# Editing a minibinder against a DUF86 domain-containing protein

The target is a DUF86 domain-containing protein. Its site is a mostly helical surface of leucines, valines and aromatic residues, bordered by charged and polar groups.

Target sequence: MGLKIEPEFIERKYPNAYRIIGEDVKALSDLQDRFLKISEQIKDGKFPSFTELGHDAFQMGYKLGTIGESLWIAHRKKAITHSDLGDLVFIHFDVDKVLPMLDKVGEELNNMLIEKLAKNVGKEKARAILGW

Starting binder: HFLTDEQIVEIIKIQEGLSEEEAKEKLKKLQKENEKFREKFRKKFGKKNSKYTEKVLERLGEIQMKMKLN

The binder has 70 residues and three helices. Helix 1 sits near target L117 and I129, helix 2 covers target F50 and F58, and helix 3 runs from target V95 toward L113. Every structure and binding outcome described here is a computational prediction, not a measurement. Each design is made from the best one so far, called the baseline, and compared with it.

Design 1. Changing F to Y at position 45, Q to V at position 64 and N to W at position 70 pushes predicted binding upward. Binder Y45, in helix 2, adds a hydrogen bond to target H55, while V64, in helix 3, offers target F50 a nonpolar partner. The terminal tryptophan gives up hydrogen bonds to the target backbone but lies against target F47, M112, L113 and K116. Better hydrophobic coverage may explain the gain. All three edits enter the baseline.

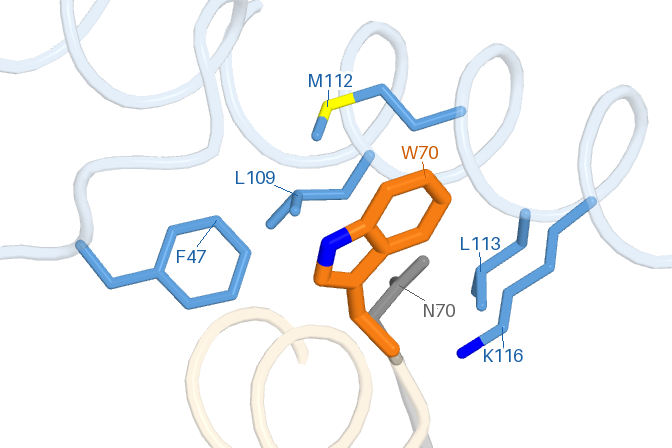
N to W at position 70, with the old side chain gray, the new one orange and target F47, L109, M112, L113 and K116 blue. Only one of the repeated predictions is pictured each time, with dashes for its possible hydrogen bonds; the text counts only contacts that most of the models share.

Design 2. With I to V at position 11, Y to F at position 45 and L to M at position 69, the binder's predicted hold loosens sharply. Without its hydroxyl, binder residue 45 keeps target F58 but loses H55 and Y62. Binder V11, in helix 1, still only grazes the target, and M69, in helix 3, settles on target L113. The lost helix 2 contacts may contribute to the drop.

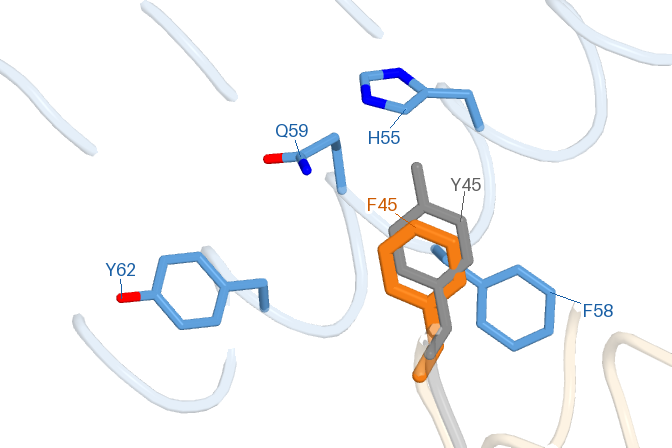
Y to F at position 45, beside target H55, F58, Q59 and Y62.

Design 3. The model says that T to S at position 53, L to K at position 57 and V to A at position 64 greatly weaken the interface. In helix 3, binder residues 53 and 57 both lose their steady contact with target F58, although A64 still reaches target F50. Removing nonpolar cover from the F58 ring is a plausible cause.

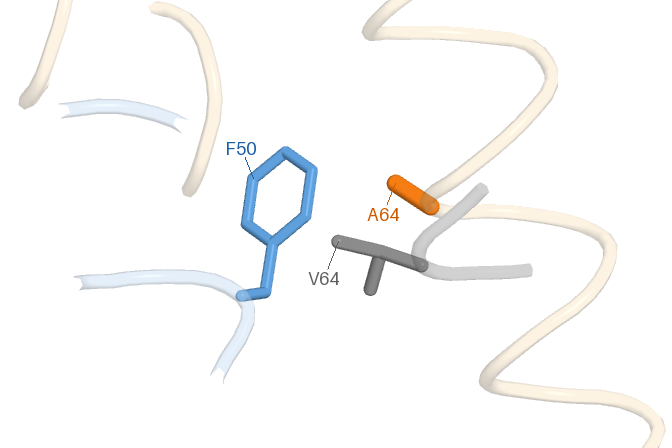
V to A at position 64, beside target F50.

Design 4. The binder is altered by L to W at position 69 and W to P at position 70. Its predicted grip is much looser, and it cannot be placed reliably on the target. In the baseline, binder L69 skims the surface while W70 packs against it and donates or accepts a backbone hydrogen bond with target K116. Proline is smaller and restricts the backbone, which a neighboring tryptophan may be unable to offset.

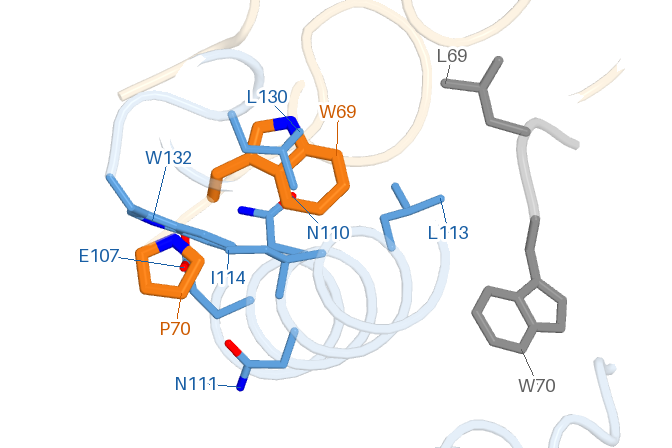
W to P at position 70 and L to W at position 69, overlaid on the baseline pose near target N110, L113 and L130.

Design 5. Changing I to V at position 14, Q to S at position 15 and T to L at position 53 pushes predicted binding downward. In helix 1, the short S15 loses glutamine's contact with target K116, while V14 retains target L117, N120 and V121. Binder residue 53 still meets target F58. The shorter helix 1 side chains may fit less closely.

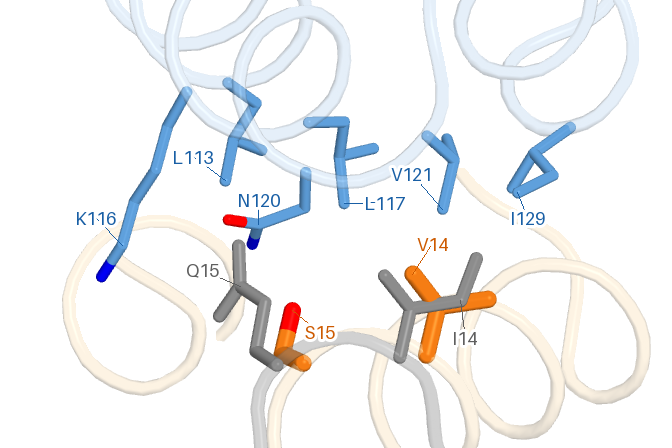
I to V at position 14 and Q to S at position 15, near target K116, L117, N120 and V121.

Design 6. With L to I at position 3 and M to Y at position 67, the modelled hold loosens greatly, and no dependable bound arrangement emerges. Baseline L3, in the opening loop, makes only glancing contact, whereas M67, in helix 3, nestles among target F47, F50 and L109. A rigid ring may not fit where flexible methionine does.

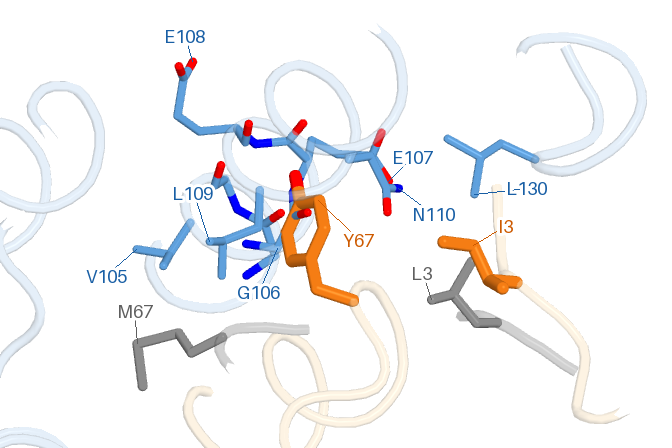
M to Y at position 67 and L to I at position 3, overlaid on the baseline pose near target G106, L109, N110 and L130.

Design 7. The model says that I to Y at position 11 and K to R at position 68 strengthen the interface. Where isoleucine only brushed the surface, binder Y11 rests on target L113, L117 and L130. Binder R68, in helix 3, keeps lysine's contact with target F50, and Q15 gains a hydrogen bond to target N120. The ring plausibly fills the leucine patch better, though neither edit is tested alone. Both enter the baseline.

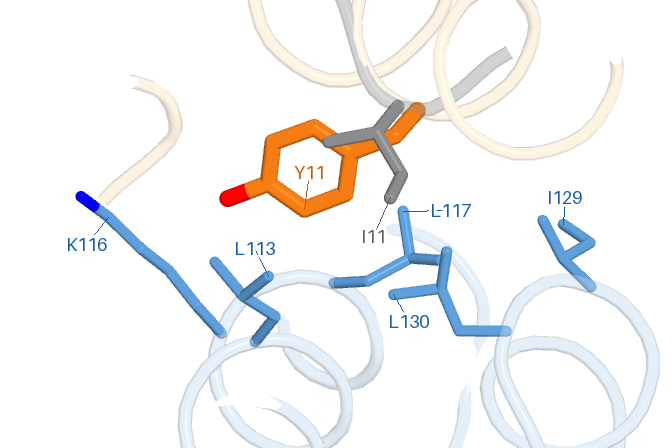
I to Y at position 11, beside target L113, L117, I129 and L130.

Design 8. The binder is altered by Y to F at position 11, L to F at position 57 and V to I at position 64. Its predicted grip is thereby loosened. Each edited residue keeps its partners, so those contacts do not explain the decline. Binder F41 and V56 lose target F58, however, suggesting that the bulkier F57 disturbs its neighbors.

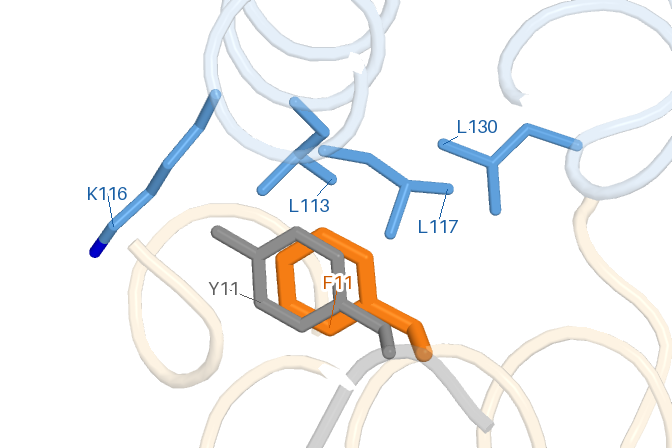
Y to F at position 11, beside target L113, K116, L117 and L130.

Design 9. Changing R to F at position 59 and M to E at position 67 moves computed binding downward. Binder F59, in helix 3, still covers target L99 and L102 but cannot form arginine's salt bridge with target D103. Binder E67 loses target L109 and brings a charge beside target F47 and F50. Either mismatch could be responsible.

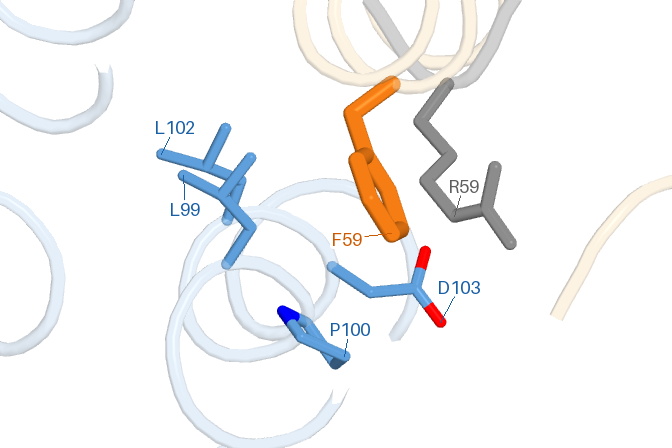
R to F at position 59, beside target L99, P100, L102 and D103.

Design 10. With F to T at position 41 and L to V at position 69, the predicted hold is essentially unchanged. Binder T41, in helix 2, gives up target T51 and G54 but retains F58, and V69 stays on target L113. New hydrogen bonds from binder H1 and K66 to target N110 may offset the lost packing. Neither edit is carried forward.

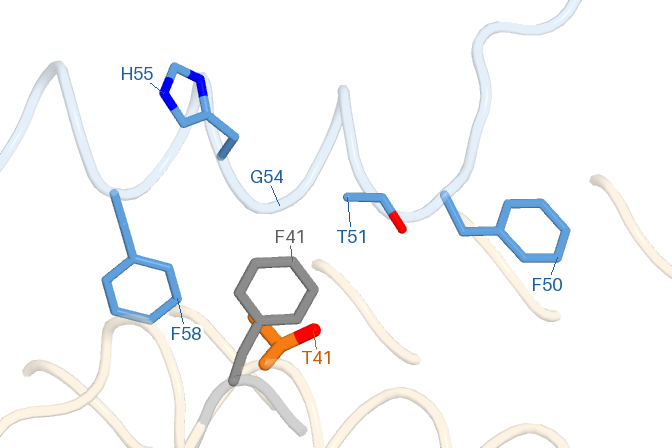
F to T at position 41, beside target T51, G54 and F58.

Design 11. According to the model, Y to F at position 11 and F to Y at position 41 weaken the interface. Binder F11 touches the same target leucines as tyrosine, while Y41 keeps target G54 and F58 and adds a hydrogen bond to the backbone of target T51. The contacts leave this result unexplained.

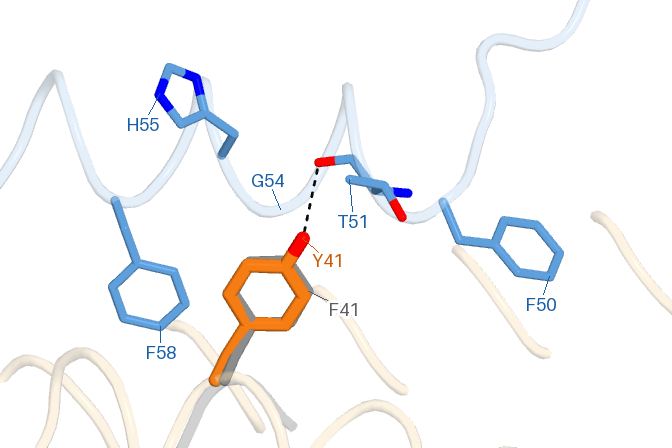
F to Y at position 41, beside target T51, G54 and F58.

Design 12. The binder is altered by K to T at position 48 and I to D at position 63. Its predicted grip is far looser, and its placement becomes uncertain. Baseline K48 sits in a loop without a lasting partner, but I63, in helix 3, occupies a pocket of target L53, L102, V105 and L109. Burying a carboxylate there is probably costly.

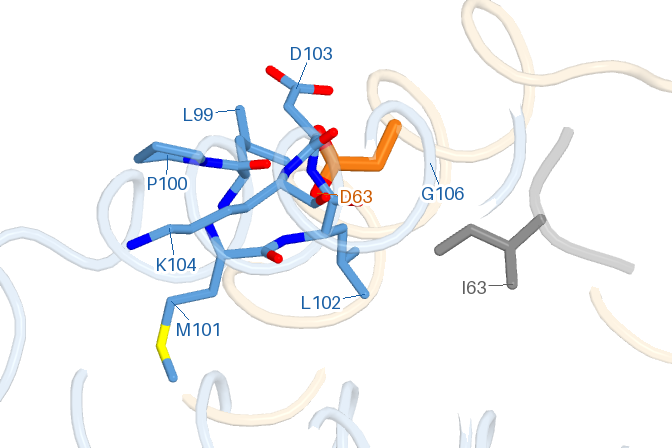
I to D at position 63, overlaid on the baseline pose near target L99, L102, D103 and G106.

Design 13. Changing K to R at position 55 and I to F at position 63 pushes predicted binding steeply downward. Binder R55, in helix 3, gains a salt bridge with target D96, and F63 adds target G106 to the pocket contacts. Yet binder L60 loses target A57 and F58, so the larger ring may keep the helix from seating properly.

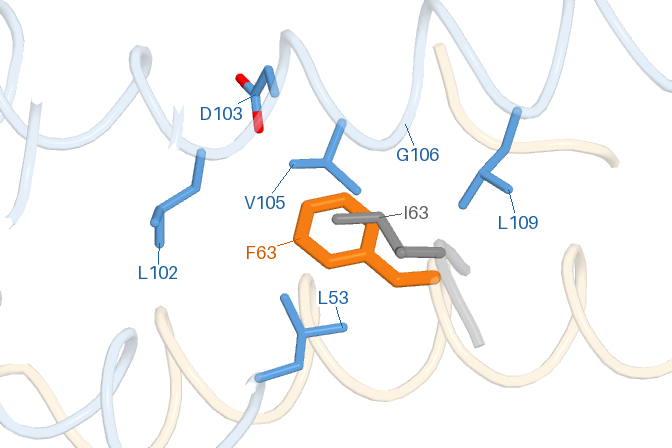
I to F at position 63, beside target L53, L102, V105, G106 and L109.

Design 14. With F to W at position 37 and I to M at position 63, the modelled hold loosens. Binder W37, in helix 2, meets target F50 as phenylalanine does, while M63 loses target L102. Methionine is nonpolar but may match the pocket less well than branched isoleucine.

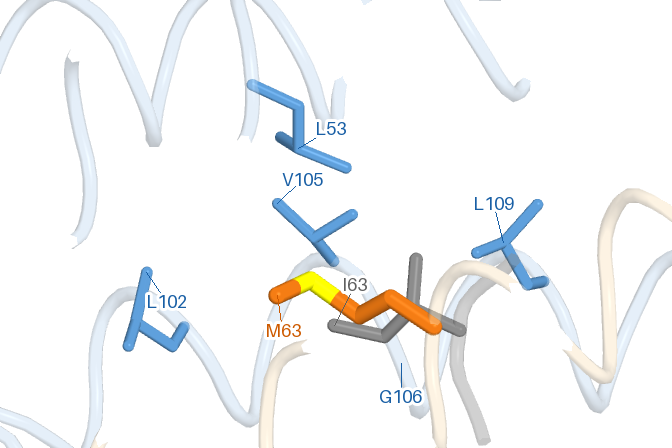
I to M at position 63, beside target L53, L102, V105 and L109.

Design 15. The model says that Y to L at position 11, R to Q at position 59 and R to M at position 68 severely weaken the interface. Binder L11 keeps target L117 but loses L113 and L130. Uncharged binder Q59 forfeits target L99 and the D103 salt bridge, while M68 remains on target F50. Losses on helices 1 and 3 may add up.

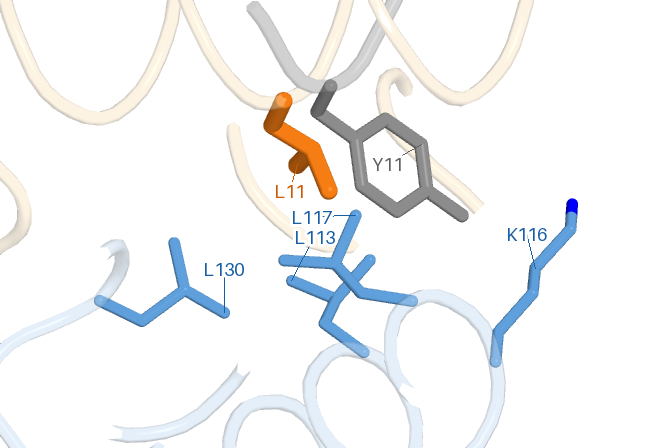
Y to L at position 11, beside target L113, K116, L117 and L130.

Design 16. The binder is altered by F to R at position 41, Y to F at position 52 and I to R at position 63. Its predicted grip is greatly loosened, leaving no trustworthy model of the complex. The arginines bring charge to largely nonpolar surfaces, around target F58 and in the pocket by target L102. Phenylalanine also lacks the hydroxyl through which baseline Y52, in helix 3, bonds to the backbone of target V95. Any of these could contribute.

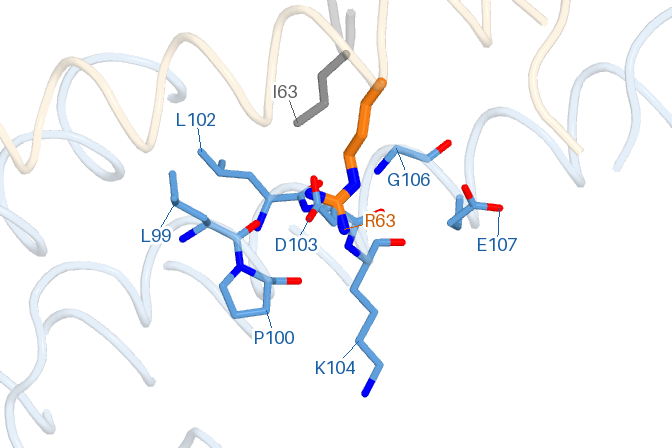
I to R at position 63, overlaid on the baseline pose near target L99, L102, D103 and G106.

Design 17. Changing Y to T at position 45 and L to V at position 57 drives predicted binding far downward. Binder T45 still touches target F58, but V57 no longer does so consistently, and binder L60 loses target G54. As in design 3, thinner cover around target F58 is a plausible reason.

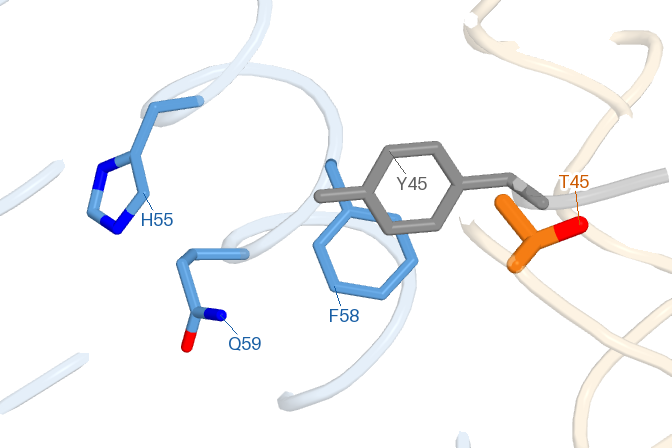
Y to T at position 45, beside target H55, F58 and Q59.

Design 18. With Q to I at position 7 and Q to F at position 15, the predicted hold loosens drastically, and the binder's position is unresolved. In the baseline, these helix 1 glutamines form hydrogen bonds to the backbone of target I129 and to target N120, respectively. Neither new side chain can do so, which may explain the loss.

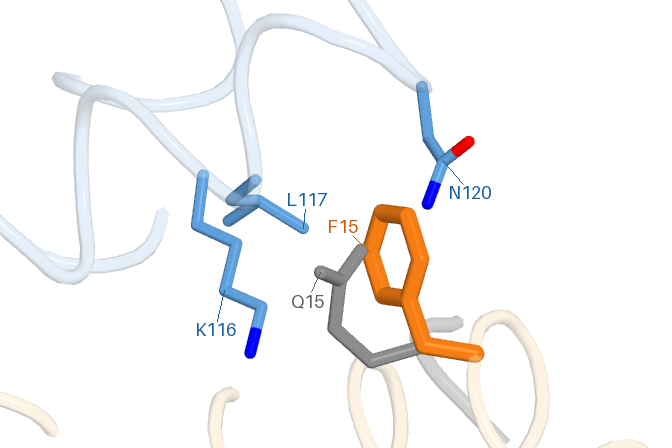
Q to F at position 15, overlaid on the baseline pose near target K116, L117 and N120.

The best design overall is design 7, which has a confidently modelled interface and is predicted to bind far better than the start. It carries Y45, V64 and W70 from design 1, along with its own Y11 and R68.

Final binder: HFLTDEQIVEYIKIQEGLSEEEAKEKLKKLQKENEKFREKFRKKYGKKNSKYTEKVLERLGEIVMKMRLW

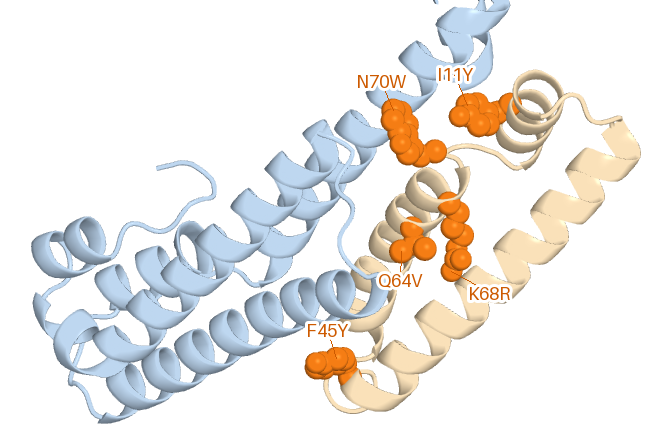
The final complex, with the target pale blue, the binder pale orange and the side chains that differ from the start as orange spheres.

Because the edits come in groups, preferences at single positions are inferences. The predictions favor a closely fitted nonpolar face on helix 3: isoleucine at binder position 63, leucines at 57 and 60 beside target F58, and valine at 64 and methionine at 67 beside target F50. Around this face they favor large aromatics, with tyrosine at 11 on the target's leucine patch, tyrosine at 45 by target F58 and tryptophan at 70. They also favor keeping polar partners, namely binder R59 for target D103 and binder Q7 and Q15 for hydrogen bonds. Binder positions 41 and 69 appear to tolerate smaller residues. The predictions disfavor charge at 63 or 67, a different nonpolar shape at 63, smaller side chains at 11, 45 or 57, proline at 70, and hydrophobic replacements for the polar partners.